# Minibinder variants against an SCP domain-containing protein

The target is an SCP domain-containing protein from Magnoliopsida.

Target sequence: MTIGLIASLFISLSRGYETSSDMVQHFLDSHNQARAKVGVPPLKWEPLLATYARVYSNQRRGDCQLIHSTSPYFGENIFWGQGSHWSARDAVEAWVREEQDYHYETNTCSGPDCTHYTQLVWRNTQMVGCAKIICNSGDTFVTCEYYPPGNYVGSRPY

Starting binder sequence: QATEEEKEERRRKLIKIFKEFSNLDPEANAEKLEELEKRFDELMDEMDPEERKELLAIAKKALEEFRKRVGQ

The two are predicted to dock like this:
Amino acid sequence: MTIGLIASLFISLSRGYETSSDMVQHFLDSHNQARAKVGVPPLKWEPLLATYARVYSNQRRGDCQLIHSTSPYFGENIFWGQGSHWSARDAVEAWVREEQDYHYETNTCSGPDCTHYTQLVWRNTQMVGCAKIICNSGDTFVTCEYYPPGNYVGSRPY
Amino acid sequence: QATEEEKEERRRKLIKIFKEFSNLDPEANAEKLEELEKRFDELMDEMDPEERKELLAIAKKALEEFRKRVGQ
Repeated sequence: MTIGLIASLFISLSRGYETSSDMVQHFLDSHNQARAKVGVPPLKWEPLLATYARVYSNQRRGDCQLIHSTSPYFGENIFWGQGSHWSARDAVEAWVREEQDYHYETNTCSGPDCTHYTQLVWRNTQMVGCAKIICNSGDTFVTCEYYPPGNYVGSRPY
Repeated sequence: QATEEEKEERRRKLIKIFKEFSNLDPEANAEKLEELEKRFDELMDEMDPEERKELLAIAKKALEEFRKRVGQ
């Protein structure tokens, strides 16, 4: 086995190898694990939503700023992480972690934002599509799109 | 800057990719989904800024048509 082949294998293993197919499953599994916890149906992957998320994420590649797209018909979660090591699962788990600040009985949030969590577990949302890109800065940007949209003011997610 | 012929060819490939996405069942066709995403990324890497702006407009229109279809 040549030194070049060994180094290539080592680089792949040390990067926490994640193909496009694995990334789809990581996005879906993380969403659906949180949804199952609160008894709402699982989301299905919608490739058109994922394509839009990828196009929009790439538009943010230059500045990597947490700015929502102007899609008026879809729910949207966005994530930024410093550095290139953030996975699909990391982004979704950051959104799910907002549950600790969400108070279902009063439908209130005791933290800075619970809307990523509430969209993620929104019962009437049926579809999701996501993309992860590395910005020009080297930082990670993730966009997920949801249909039907959630987070109607005054309504509980489930 | 890309020639007009190169831009038109990329536009045709993009339209085909969006059509393939719209007919895809991702849970049944994971390898096809991966292929489409790779082809899409390769096209984006070739695009100049004007083409990228057009791409976003195309993606927004595709989402509007999707919403009308599933919202019936």

Every structure and every judgment of binding here comes from computation, and none from experiment.

## L24I

What happens when binder loop residue L24 becomes isoleucine?

Prediction: L24I ranks far better than the start and becomes the reference, the design that subsequent mutations build on. Both side chains only graze target P47, so direct contact does not explain the gain. Binder F21, P26 and L33 newly meet target R54, V24 and S20, respectively, suggesting that the β-branched residue changes how the binder sits.

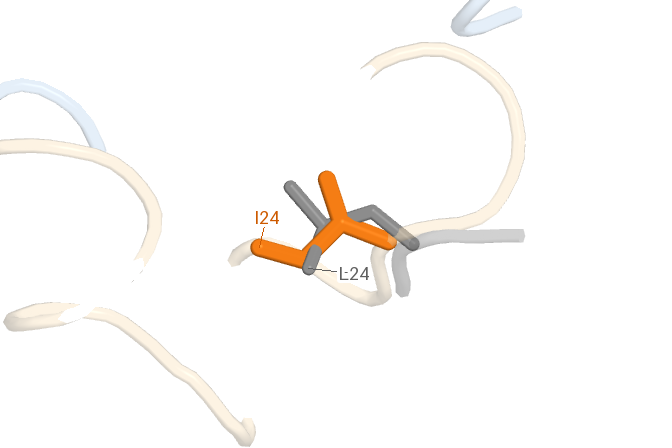
L24I, with the old binder laid onto the new pose, the old side chain gray and the new one orange; target residues, blue in close-ups, are too distant to draw. These views use one predicted model apiece and draw its polar contacts as dashes; the description keeps to bonds found in a majority of the models.

## L56K

How does lysine fare at position 56 in binder helix 3?

Prediction: L56K is a far poorer predicted binder and is dropped. Leucine rests against target Y52, V55, Y56 and Q59, whereas the variant cannot be placed reliably. Burying a charge in this largely hydrophobic patch is probably costly.

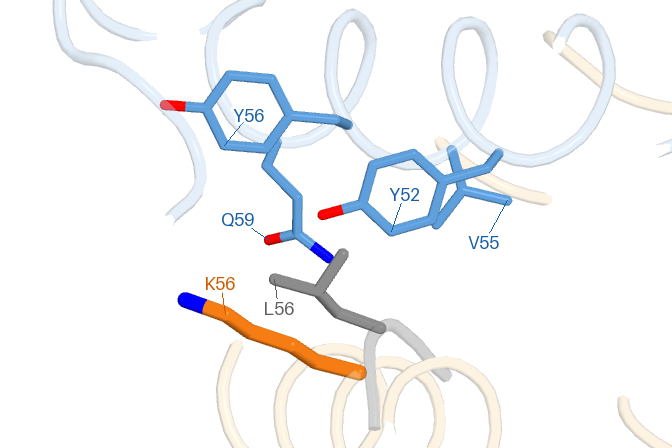
L56K laid onto the reference pose, with target Y52, V55, Y56 and Q59.

## E34D

What does shortening E34 in binder helix 2 do?

Prediction: E34D ranks worse, so glutamate stays. Glutamate hydrogen-bonds to both the side chain and backbone of target S20. Aspartate bonds to the backbone of target S20 and S21, apparently lacking the reach for the S20 hydroxyl. Binder F21 also loses target R54, and binder D41 its hydrogen bond to target N58.

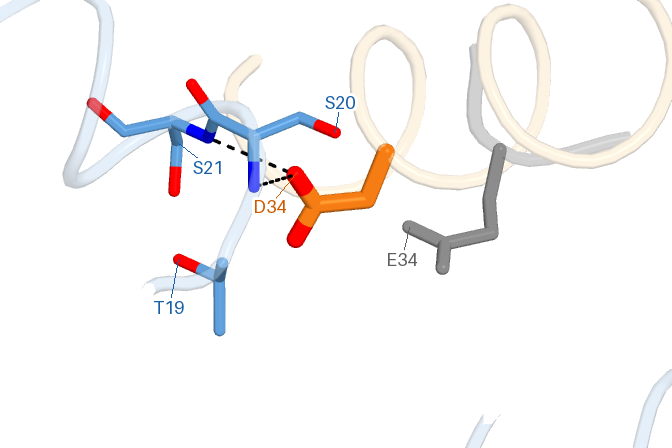
E34D beside target T19, S20 and S21.

## E37R

What if the charge at binder E37, in helix 2, is reversed?

Prediction: E37R is predicted to be strongly deleterious and is discarded. Glutamate forms a salt bridge with target R54 and a hydrogen bond with target S20. No dependable pose emerges with arginine, plausibly because it repels R54.

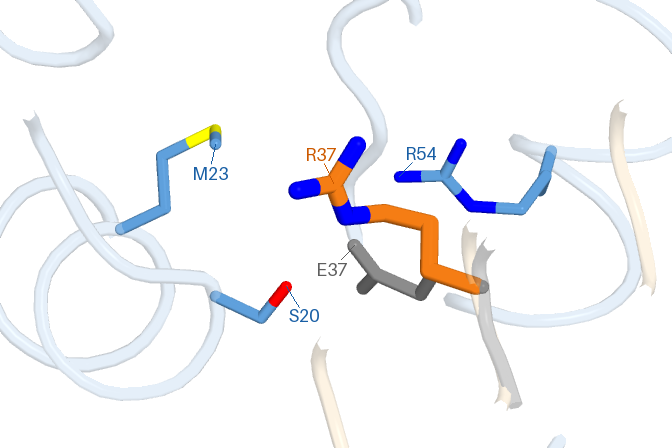
E37R laid onto the reference pose, with target S20, M23 and R54.

## F40M

How does methionine compare with F40 in binder helix 2?

Prediction: F40M is a better predicted binder and joins L24I in the reference. Phenylalanine contacts target R54 and V55, while methionine retains only R54. Binder S22 gains a backbone hydrogen bond to target T51, though binder R52 and L56 lose contact with target Q59 and V55, respectively. A flexible side chain may fit more easily, but these mixed changes leave the cause uncertain.

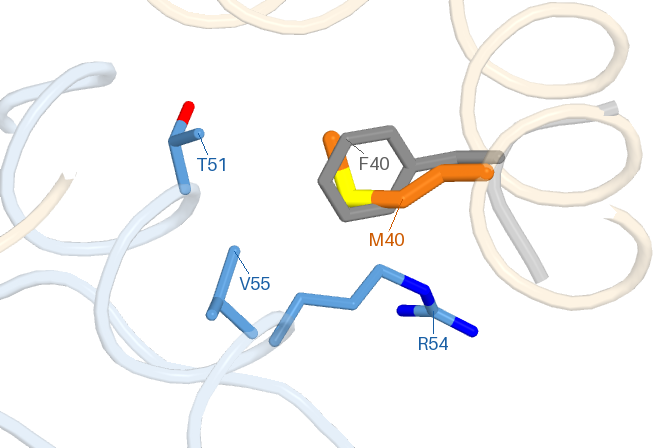
F40M with target T51, R54 and V55.

## L55A

What follows from trimming L55 in binder helix 3 to alanine?

Prediction: L55A is predicted to be neutral, leaving the reference unchanged. Alanine scarcely reaches target V55, which leucine lies against, but binder M40 and L56 pick up that contact and may compensate. Losses elsewhere include the hydrogen bond from binder S22 to target T51.

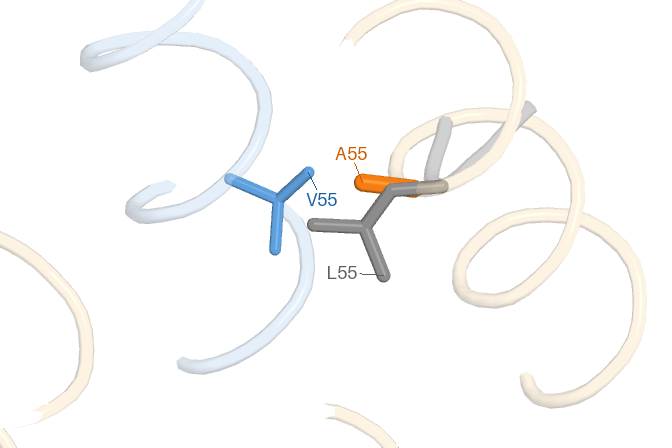
L55A next to target V55.

## L55F

And what about phenylalanine at the same binder position?

Prediction: L55F is predicted to be beneficial and is carried forward with L24I and F40M. Like leucine, the ring meets target V55, perhaps covering it more fully. Binder M40 also reaches V55 and binder D45 settles against target R61, while binder L63 loses target L48.

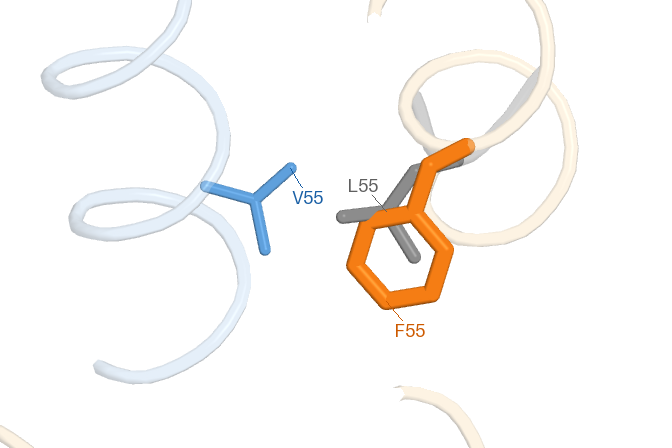
L55F next to target V55.

## M44S

What is the effect of serine in place of M44 in binder helix 2?

Prediction: M44S ranks worse and is not kept. Methionine spans target V55 and N58, but serine reaches only N58, so lost hydrophobic cover over V55 is a likely cause.

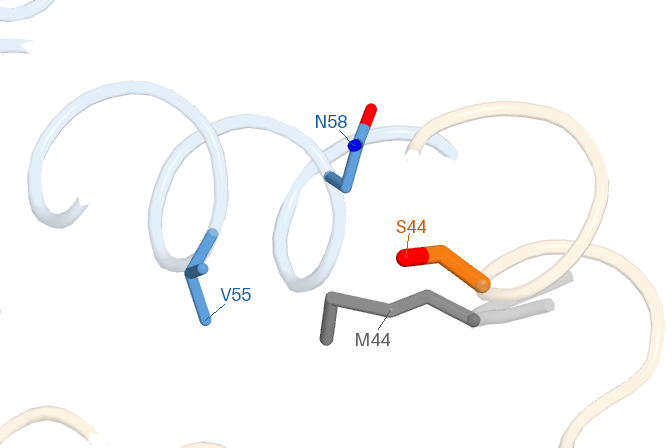
M44S with target V55 and N58.

## F18D

How does the design respond to aspartate at F18 in binder helix 1?

Prediction: F18D ranks far worse, and phenylalanine remains. The ring lies across target L48, T51 and V55, while the variant has no trustworthy placement. A short, charged side chain presumably cannot replace that nonpolar surface.

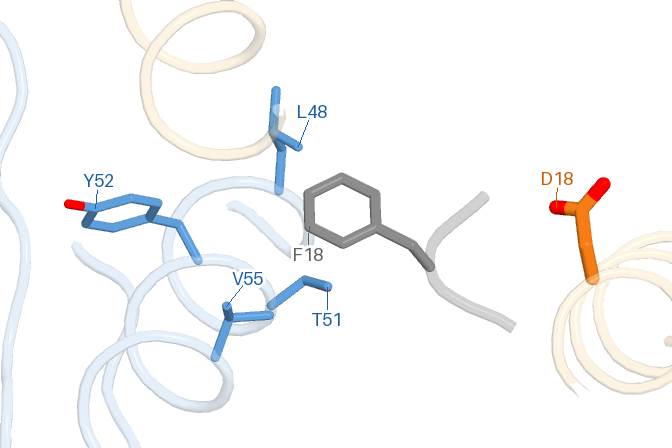
F18D laid onto the reference pose, with target L48, T51, Y52 and V55.

## S22R

What happens when S22 in binder helix 1 becomes arginine?

Prediction: S22R is a poorer predicted binder and is set aside. Arginine keeps serine's contact with target L48 but loses the backbone hydrogen bond to target T51. L55A loses that bond without penalty, so arginine's bulk may matter more.

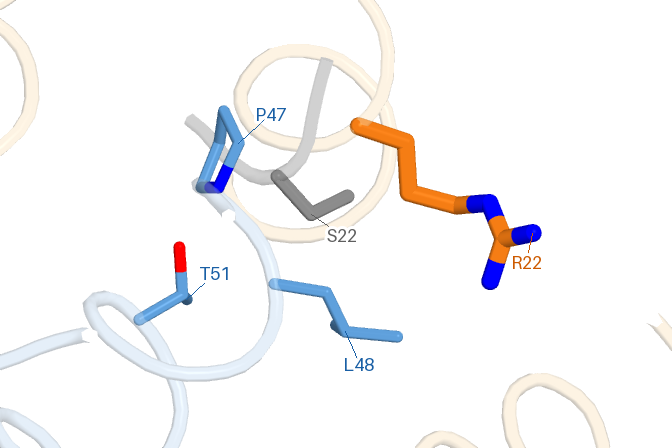
S22R with target P47, L48 and T51.

## E64K

What does a charge reversal at E64 in binder helix 3 do?

Prediction: E64K ranks about level with the reference, which stands. Glutamate only brushes target Y73, and lysine makes no consistent contact with the target. The position seems too peripheral for its charge to count.

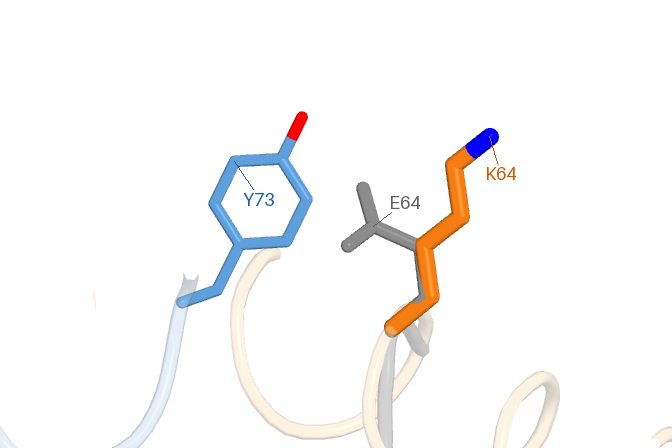
E64K with target Y73.

## S22Y

How does tyrosine fare at binder position 22?

Prediction: S22Y is predicted to be strongly deleterious, so serine stays. As with arginine, contact with target L48 persists and the backbone hydrogen bond to target T51 disappears. Both results suggest limited room, where a rigid ring may be especially hard to fit.

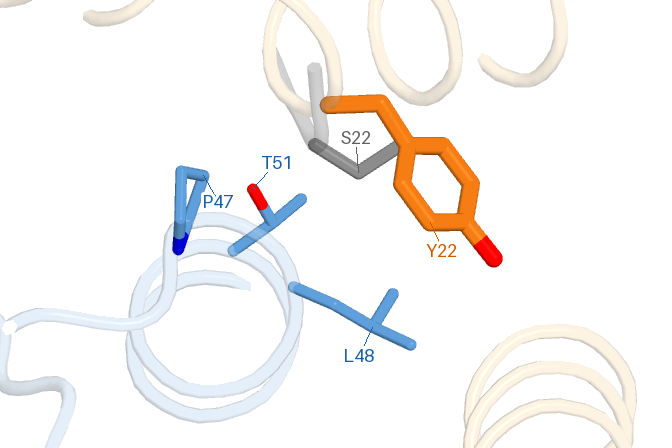
S22Y with target P47, L48 and T51.

## A30Q

What if A30 in binder helix 2 is lengthened to glutamine?

Prediction: A30Q is predicted to be neutral and is not adopted. Glutamine rests on target S21, which alanine hardly reaches. Binder E34 loses its hydrogen bond to the backbone of target S20, possibly offsetting the gain.

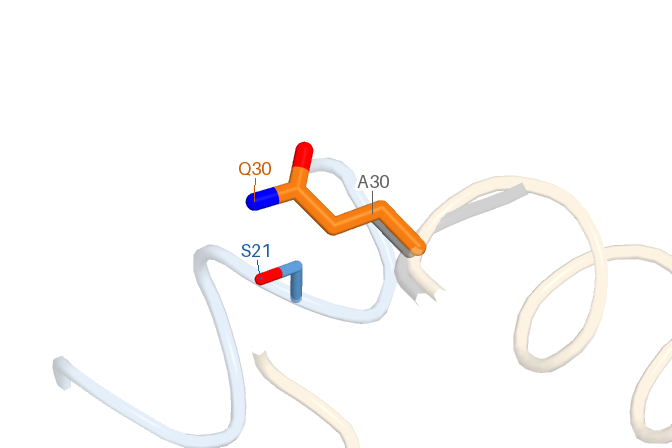
A30Q beside target S21.

## F21V

How does valine compare with F21 in binder helix 1?

Prediction: F21V ranks about the same, and the reference keeps phenylalanine. Valine holds on to target T51 but gives up target R54, suggesting that the ring is dispensable in this background.

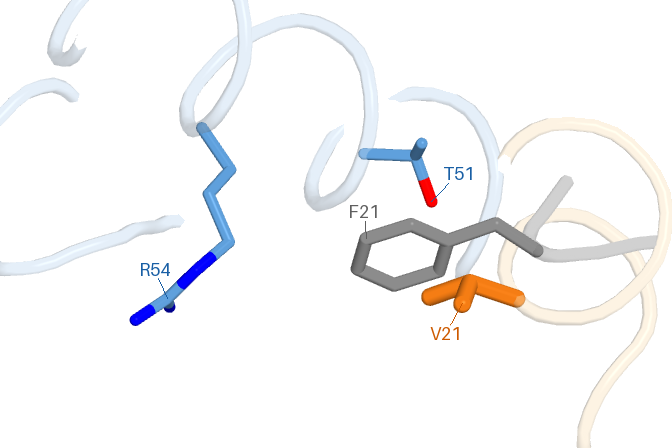
F21V with target T51 and R54.

## E64L

What does a hydrophobic residue do at binder position 64?

Prediction: E64L leaves the ranking essentially unchanged and is not carried forward. Leucine sits more fully against target Y73 than glutamate does, while binder E34 loses its bond to the backbone of target S20. Together with E64K, this points to a tolerant position.

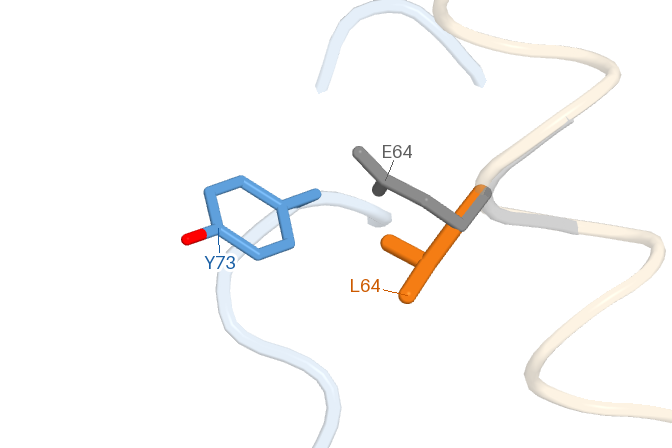
E64L beside target Y73.

## L63Y

What follows when L63 in binder helix 3 becomes tyrosine?

Prediction: L63Y is a much poorer predicted binder and is rejected. Leucine nestles against target Y52 and F74. Tyrosine keeps F74 but trades Y52 for target Y73 and Y147, and binder D41, D45 and R67 lose contacts too. The larger, more polar side chain probably cannot occupy leucine's niche.

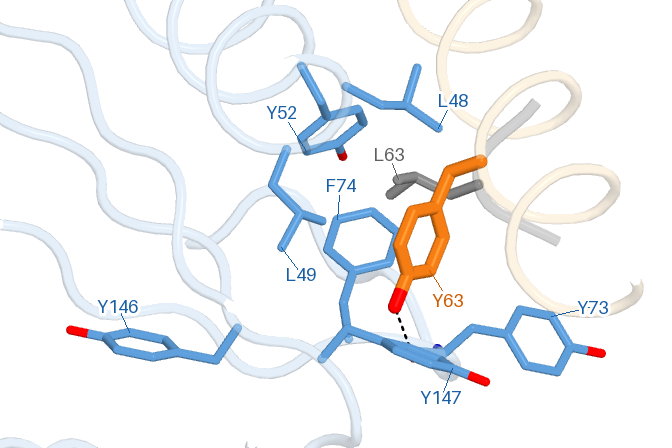
L63Y among target L48, L49, Y52, Y73, F74, Y146 and Y147.

## L56W

How does tryptophan fare at binder position 56?

Prediction: L56W ranks far worse, so leucine is retained. In the reference it fits against target Y52, Y56 and Q59, whereas the variant's placement is uncertain. Taken with L56K, this suggests that the site needs both nonpolar character and modest size.

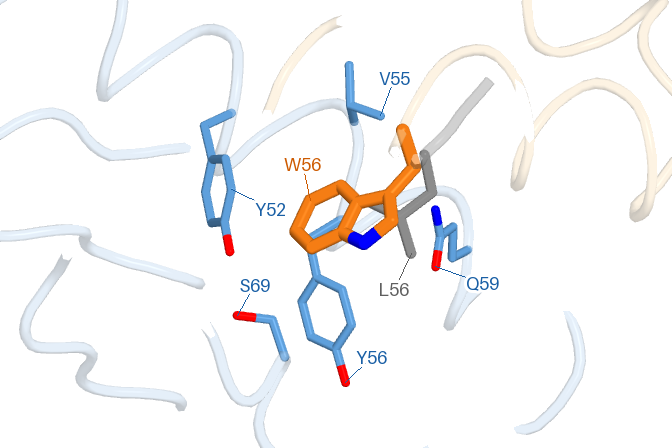
L56W laid onto the reference pose, with target Y52, V55, Y56, Q59 and S69.

## L24I, F40M and L55F together

The best design overall carries these mutations. It ranks far better than the start, and its interface is predicted with confidence.

Final binder sequence: QATEEEKEERRRKLIKIFKEFSNIDPEANAEKLEELEKRMDELMDEMDPEERKEFLAIAKKALEEFRKRVGQ

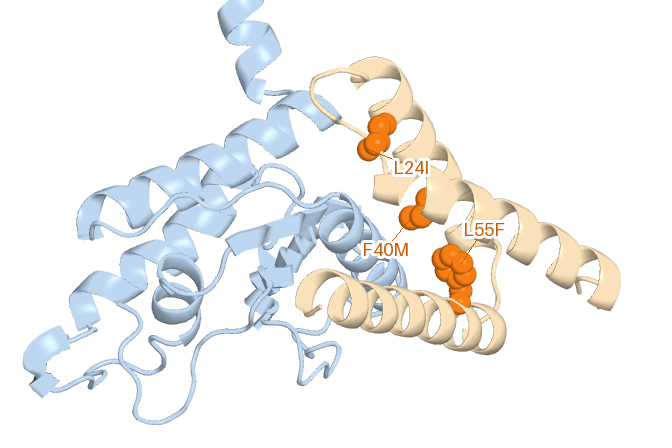
The final complex, with the target pale blue, the binder pale orange and the side chains changed by L24I, F40M and L55F as orange spheres.

## What does this target want from a binder?

The predictions favor nonpolar cover over the target helix bearing L48, T51, Y52 and V55. On the binder, that means aromatic F18, long and flexible M40 and M44, and leucines at 56 and 63. Phenylalanine is preferred at 55, although alanine is tolerated, and isoleucine at 24 seems to help indirectly. Binder F66, R67 and V70 extend the modelled interface toward target Y147, but no variant tests them.

Among polar contacts, the predictions favor binder glutamates at 34, reaching target S20, and at 37, pairing with target R54. Binder D41 and D45, also untested, form salt bridges with target R54 and R61, respectively.

Binder positions 21, 30 and 64 tolerate the mutations tried. The predictions disfavor a charge in place of binder F18 or L56, bulky side chains at 22, 56 or 63, shorter ones at 34 or 44, and a positive charge at 37 facing target R54.